# Minibinder substitutions against nucleoid-associated protein EI71_01369

The surface that the binder covered on nucleoid-associated protein EI71_01369, from the Terrabacteria group, was mostly helical. It comprised an N-terminal helix rich in methionine and glutamine, part of a later helix, and a C-terminal tail rich in glycine and phenylalanine. The binder was a 63-residue minibinder with three strands and one helix. All structures and effects on binding were computed rather than measured.

Target sequence: MNQQQMMRLKKMQKQMMEAQEKLESTVFTGTAGGGVVTVEVKGSHEVVSVTVDPEAAADDLEMVQDMIVLALNDANKKIEAESQKLLGGFGGMGFGF

Starting binder sequence: SASISLRIEIKQLSDDEVELKDIITVDGEEKVDEGKYSVDDAMVIMKEYIRALQEAVIEARNN

In silico complex, binder last:
Amino acid sequence: MNQQQMMRLKKMQKQMMEAQEKLESTVFTGTAGGGVVTVEVKGSHEVVSVTVDPEAAADDLEMVQDMIVLALNDANKKIEAESQKLLGGFGGMGFGF
Amino acid sequence: SASISLRIEIKQLSDDEVELKDIITVDGEEKVDEGKYSVDDAMVIMKEYIRALQEAVIEARNN
Repeated sequence: MNQQQMMRLKKMQKQMMEAQEKLESTVFTGTAGGGVVTVEVKGSHEVVSVTVDPEAAADDLEMVQDMIVLALNDANKKIEAESQKLLGGFGGMGFGF
Repeated sequence: SASISLRIEIKQLSDDEVELKDIITVDGEEKVDEGKYSVDDAMVIMKEYIRALQEAVIEARNN
């Protein structure tokens, strides 16, 4: 019985769990209007914050609302890009998606 | 498309052979794949998964 090698595999399993948890808590940043609107979205898809330039909000609320949508789409696009890379990487030795 | 997670279960079959059960969840739907590998090959597979997850974190922080 190779206890040392099995212990190394169990340690690697723990490292994967920690990396997955870190990815889920990693903030992806979306922006619109050259930084007038910034949103922070976790890899888990939890929206953490929306930041708006106060002068823009006072000047044109409908424009700010449109920029929030654009910033959220920008953040989601980044999350989807990383998800696509993960699926490709996992498919190399195991699952195909 | 939006949410992906990976979980791996490891079962020792003999002194030098393990079974890996890869469970990938995409939008709440599980896909399971199983394989029998030498311990050395299992370590290669596990290193690839860890590297992919770590790279995703780095790329998220770069943009």

Each design was made from the best sequence so far, called the parent sequence, and compared with it.

## The binder's helix, sheet and C-terminus

The first design carried D15V/M46F. Binder Asp15, in a loop, had touched target Met1 and hydrogen-bonded to its backbone, while Met46 in the binder's helix had rested against target Met12, Gln13 and Met16. Against the target, this variant was predicted to perform far worse than the parent sequence, and it could not be placed with confidence. A rigid ring may have fitted poorly where flexible methionine had followed the target helix, but the two substitutions were not tested separately.

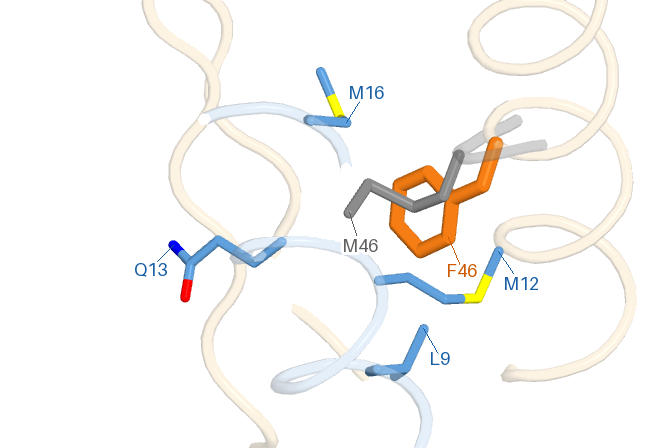
M46F overlaid on the parent's pose, with the old side chain in gray, the new one in orange, and target Leu9, Met12, Gln13 and Met16 in blue. Throughout, dashed lines are the polar contacts of just the one model drawn; the discussion ignores those that don't recur across predictions.

I24L/V39K changed a second-strand isoleucine that had touched target Phe90, Phe95 and Phe97, and a helix valine that had touched target Gln5. Versus the parent sequence, it was predicted to bind worse. No reliable complex emerged. The loss of a strand-favoring, β-branched residue could have been responsible, as could a new positive charge near the target's basic N-terminal helix.

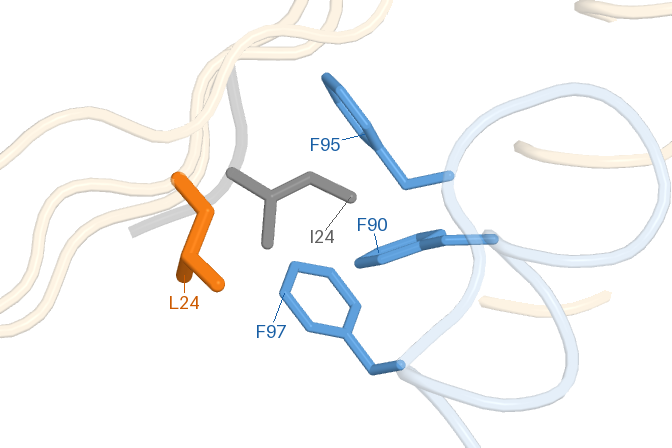
I24L overlaid on the parent's pose, with target Phe90, Phe95 and Phe97.

A42L enlarged a helix alanine that had sat against target Leu9. The variant's computed performance fell far below that of the parent sequence, and its position on the target was uncertain. The helices probably approached too closely here to leave room for leucine.

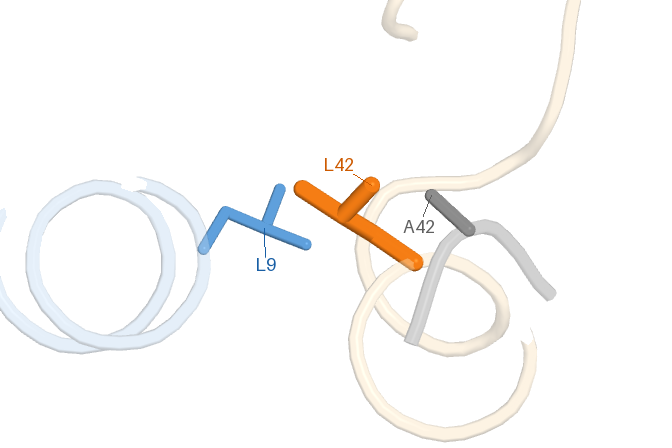
A42L overlaid on the parent's pose, beside target Leu9.

N63T replaced the binder's last residue, which had formed a backbone hydrogen bond with target Lys78. Against the target, the N63T variant was predicted to perform on par with the parent sequence. Thr63 only grazed Lys78, suggesting that this terminal bond contributed little. The substitution was not kept.

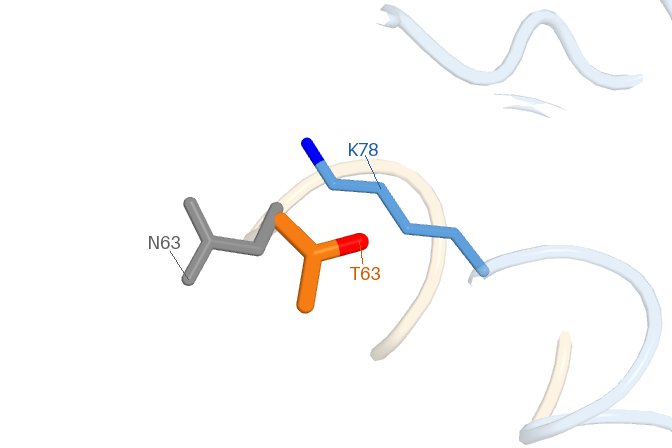
N63T beside target Lys78.

## Along the target's N-terminal helix

M43N altered a helix methionine that had stretched across target Gln5, Arg8, Leu9 and Met12. Versus the parent sequence, M43N was predicted to bind far worse, and no dependable pose was found. Short, polar asparagine probably could not cover the nonpolar surface that methionine had buried.

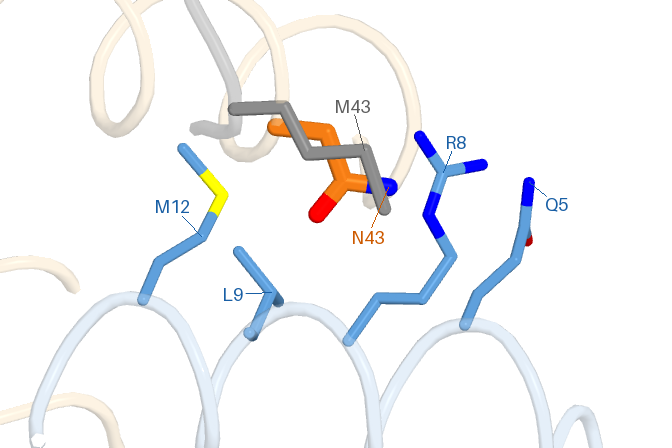
M43N overlaid on the parent's pose, with target Gln5, Arg8, Leu9 and Met12.

M43L put leucine in place of the same methionine. In the prediction, this variant performed about as well as the parent sequence. Leu43 kept target Arg8 and Leu9 but gave up Gln5 and Met12, and the contact with target Phe97 passed from binder Ile24 to Ile45. A nonpolar side chain of similar volume appeared to be enough, even with a shorter reach. The parent retained Met43.

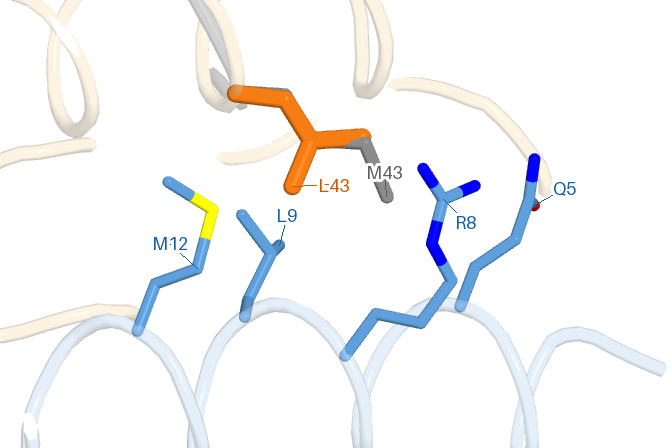
M43L with target Gln5, Arg8, Leu9 and Met12.

Y49R/I50M changed neighbors in the binder's helix. Tyr49 had contacted target Met16 and Phe90, and Ile50 had contacted target Met12 and Met16. Against the target, the variant was predicted to perform worse than the parent sequence. Its placement was too uncertain to assign new contacts. A charge among nonpolar groups at position 49, or a more flexible chain at position 50, could have accounted for the decline.

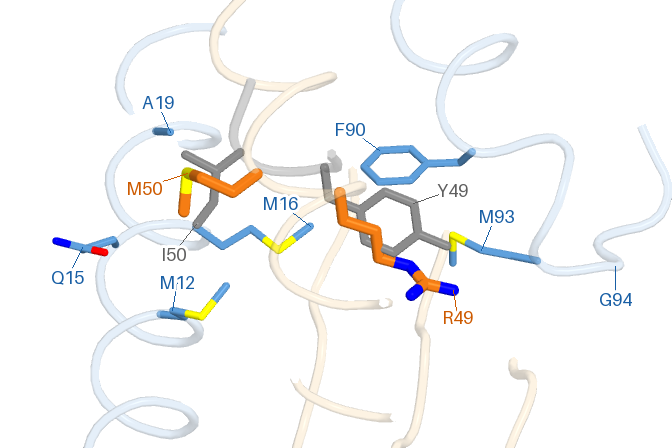
Y49R/I50M with target residues including Met12, Gln15, Met16 and Phe90.

D15Y/V57E replaced the loop aspartate that had met target Met1 and a helix valine that had leaned on target Lys22 and Leu23. Versus the parent sequence, it was predicted to bind about equally well, and it was not carried forward. Tyr15 lay against target Asn2 and made a backbone hydrogen bond with it, while Glu57 kept valine's partners. Binder Ser5 and Ile24 lost touch with target Gln20 and Phe97, respectively. Both substituted sites seemed tolerant, which cast suspicion on M46F in the first design, although valine at position 15 need not behave like tyrosine.

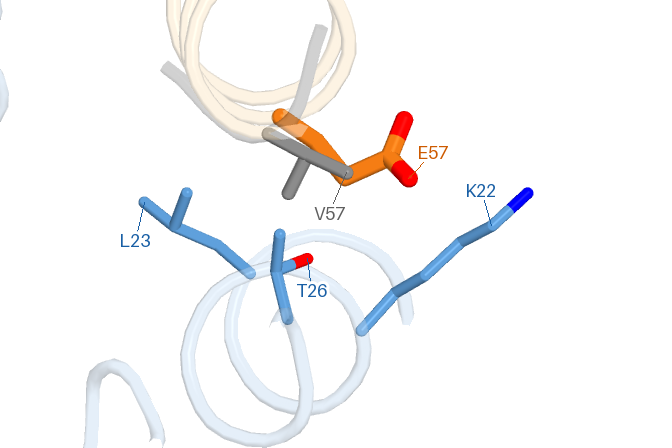
V57E with target Lys22, Leu23 and Thr26.

M43Y introduced an aromatic ring where methionine had spanned target Gln5, Arg8, Leu9 and Met12. The variant's modelled performance was worse than that of the parent sequence, and it yielded no trustworthy complex. Taken with asparagine and leucine, this suggested that position 43 suited a medium-sized nonpolar side chain, with a bulky ring costing less than a short amide.

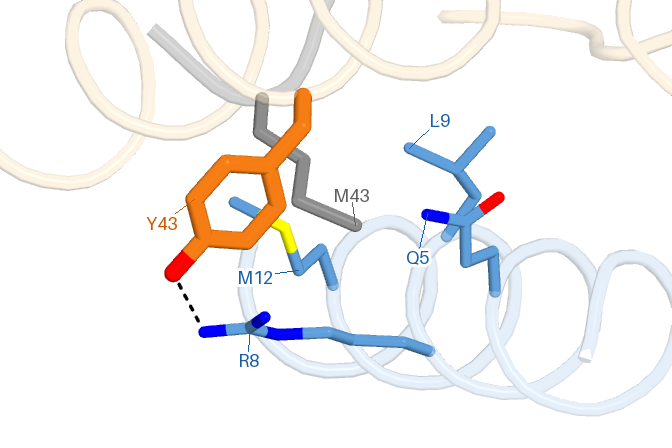
M43Y with target Gln5, Arg8, Leu9 and Met12.

## Between the target's helices

A2P/L53R paired a change in the binder's N-terminal loop with one in its helix. Ala2 had only brushed target His45, Ile79, Glu80 and Ser83, whereas Leu53 had nestled against target Ala19, Leu86 and Phe90. Against the target, the variant was predicted to perform far better than the parent sequence, and it became the new parent.

Arg53 lay along target Met16, Ala19, Gln20 and Leu86 and hydrogen-bonded to Gln20. Pro2 made only a faint contact with target His45. Binder Ile4 lost its packing with target Ser83 and Leu87, as did binder Ser5 with target Gln20. Arginine plausibly suited this mixed surface because its hydrocarbon stem can pack while its tip reaches a polar partner. Proline may also have helped by stiffening the loop, so neither substitution could take sole credit.

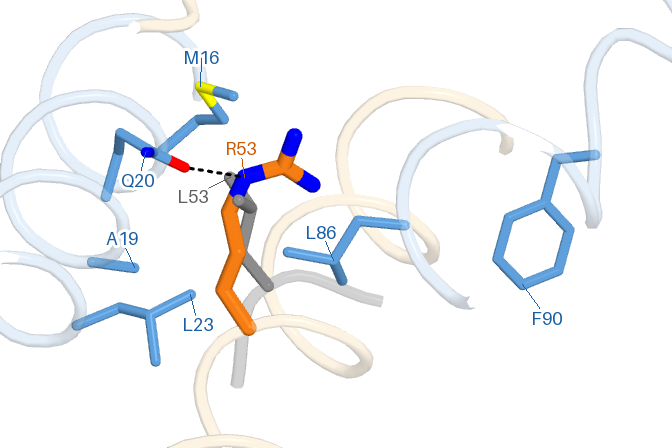
L53R with target Met16, Ala19, Gln20, Leu23, Leu86 and Phe90.

Q12K/R53Y exchanged that arginine, with its bond to target Gln20, along with a first-strand glutamine that had touched target Met6. Versus the parent sequence, it was predicted to bind far worse, with no convincing arrangement on the target. A stiff tyrosine may have been unable to reproduce arginine's packing and hydrogen bond, though the added charge of Lys12 could also have contributed.

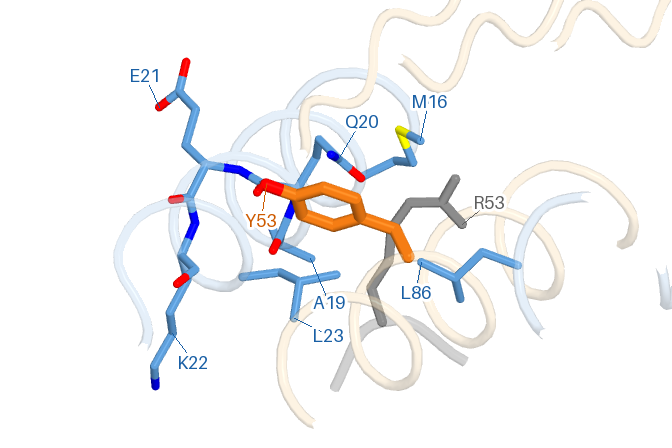
R53Y overlaid on the parent's pose, with target residues including Met16, Ala19, Gln20 and Leu86.

## Around target Gln13, Met16 and the aromatic tail

R7Y replaced a first-strand arginine that had made no consistent contact with the target. The variant's predicted performance was level with that of the parent sequence. Tyr7 reached target Met17, and binder Tyr49 and Val57 picked up target Met93 and Thr26, respectively, but binder Met46 lost target Met16. Gains at the rim may have been offset by that central loss. The parent retained Arg7.

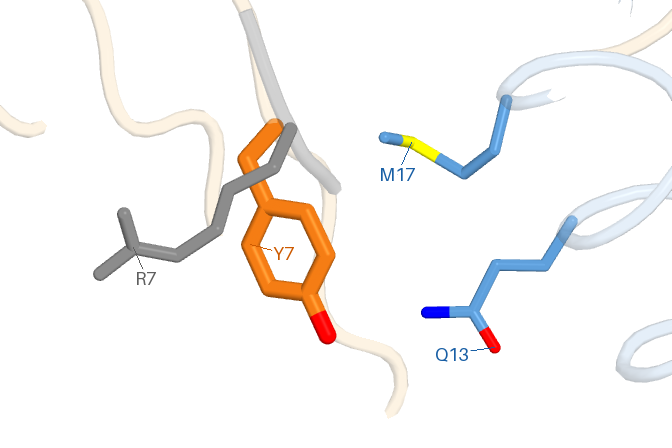
R7Y with target Gln13 and Met17.

I50T changed the helix isoleucine that had pressed against target Met12, Gln15 and Met16. Against the target, the I50T variant was predicted to perform far worse than the parent sequence, and its pose was unresolved. Threonine keeps the β-branch but is smaller and bears a hydroxyl, so the site probably depended on well-fitted nonpolar bulk.

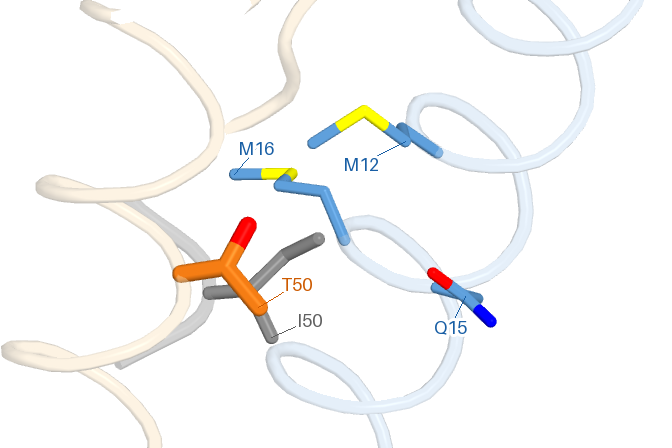
I50T overlaid on the parent's pose, with target Met12, Gln15 and Met16.

E9I replaced a first-strand glutamate that had only skimmed target Gln13. Versus the parent sequence, E9I was predicted to bind better, and it was carried forward with A2P/L53R. Ile9 itself still scarcely reached Gln13. Elsewhere, binder Ser3 gained a backbone hydrogen bond to target Ser83, Ile4 regained its packing there, and Val39 met target Leu9. Binder Ile50 lost its packing with target Met12, as did Arg53 with target Gln20. The contacts at position 9 did not explain the gain. Isoleucine favors β-strands and may have steadied the sheet.

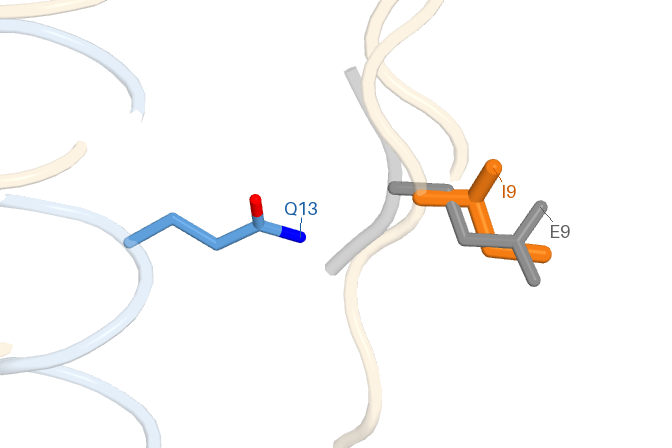
E9I beside target Gln13.

D22A removed a second-strand carboxylate that had made only glancing contact with target Phe95. The variant was computed to perform far worse than the parent sequence and could not be positioned reliably. So slight a contact did not account for so large a loss. Asp22 may instead have supported the binder's own fold.

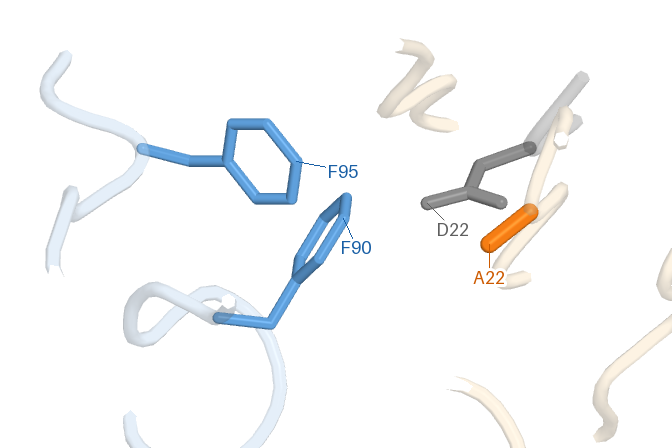
D22A overlaid on the parent's pose, with target Phe90 and Phe95.

I50Y/A56F placed two rings on the binder's helix. Ile50 had contacted target Gln15 and Met16, and Ala56 had sat against target Leu23 and Glu82. Against the target, the variant was predicted to perform far worse than the parent sequence. No well-defined complex resulted. Either ring could have been too bulky to let the helix settle against the target.

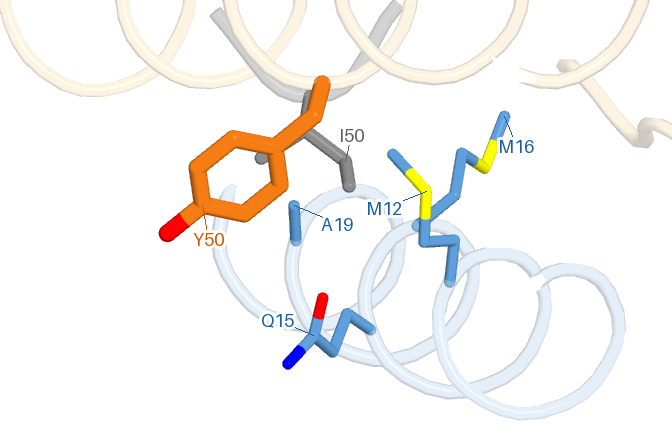
I50Y overlaid on the parent's pose, with target Met12, Gln15, Met16 and Ala19.

I8Q/D40S altered the first strand and the helix. Ile8 had rested on target Met16 and formed a backbone hydrogen bond with target Gln13, while Asp40 had hydrogen-bonded to target Gln5. Versus the parent sequence, the pair was predicted to bind far worse, and the new contacts could not be established. Glutamine may have weakened the nonpolar packing that held the strand in place, or serine may have been too short to reach Gln5.

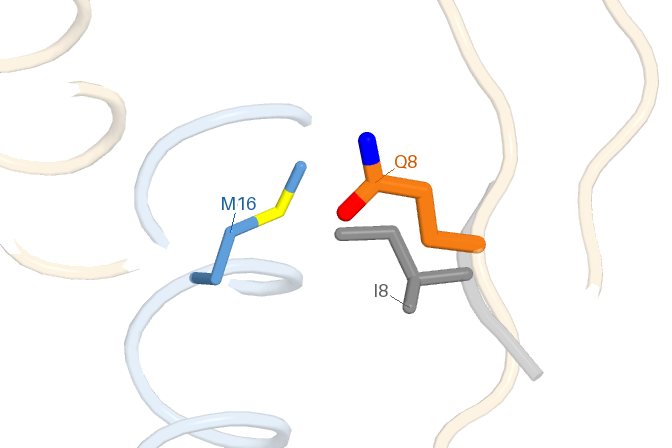
I8Q overlaid on the parent's pose, beside target Met16.

P2S/Y49F replaced the loop proline, which had lightly touched target Ser83, Gln84 and Phe97, and the helix tyrosine that had lain on target Met16. The variant's predicted performance was far worse than that of the parent sequence. Ser2 just brushed target His45, and Phe49 contacted target Met16 and Phe90. Binder Ile4, Leu6 and Met46 gained target Phe97, Gln20 and Leu9, respectively. However, the backbone hydrogen bonds from binder Ser3 to target Ser83 and from binder Ile4 to target Gln20 disappeared, and Ile4 left target Leu23. This was consistent with proline having held the loop in position, although a role for the tyrosine hydroxyl was not excluded.

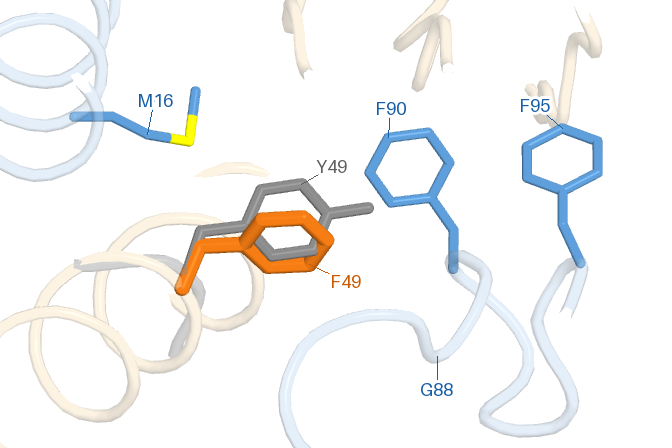
Y49F with target Met16, Gly88, Phe90 and Phe95.

## The interface as a whole

The best design overall carried A2P/E9I/L53R. It was predicted to bind far better than the starting sequence, and its interface was modelled with confidence.

Final binder sequence: SPSISLRIIIKQLSDDEVELKDIITVDGEEKVDEGKYSVDDAMVIMKEYIRARQEAVIEARNN

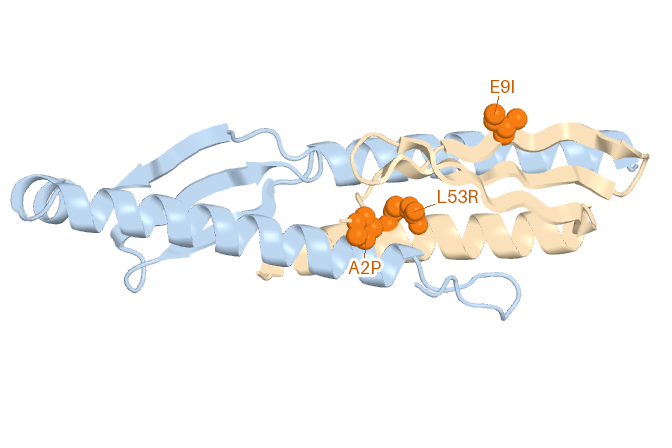
The final complex, with the target in pale blue, the binder in pale orange, and the side chains changed by A2P/E9I/L53R as orange spheres.

The predictions favored a closely fitted nonpolar face against target Leu9, Met12 and Met16. On the binder's helix, this meant a small Ala42, methionine or leucine at position 43, and Ile50, accompanied by Met46 and Tyr49. Ile8, Ile10 and Val18 completed that face from the sheet. Between the target's helices, they favored Pro2 and Arg53 as a pair. In the final model, Arg53 combined packing with a hydrogen bond to target Gln20, while binder Ile4 sat among target Leu23, Phe28, Ile79 and Leu86, its loop secured by backbone hydrogen bonds. They also favored isoleucine at binder position 9 and aspartate at position 22, although both hardly met the target.

The predictions argued against enlarging binder position 42, placing short polar residues at 43 or 50, adding a ring at 43, or trimming Asp22 to alanine. Rings at 46, 50, 53 and 56, glutamine at 8, and replacements for Pro2 or Tyr49 were also suspect, but only on the evidence of paired substitutions. Positions 7, 15, 57 and 63 each accepted a change with little predicted effect and appeared to offer the most freedom.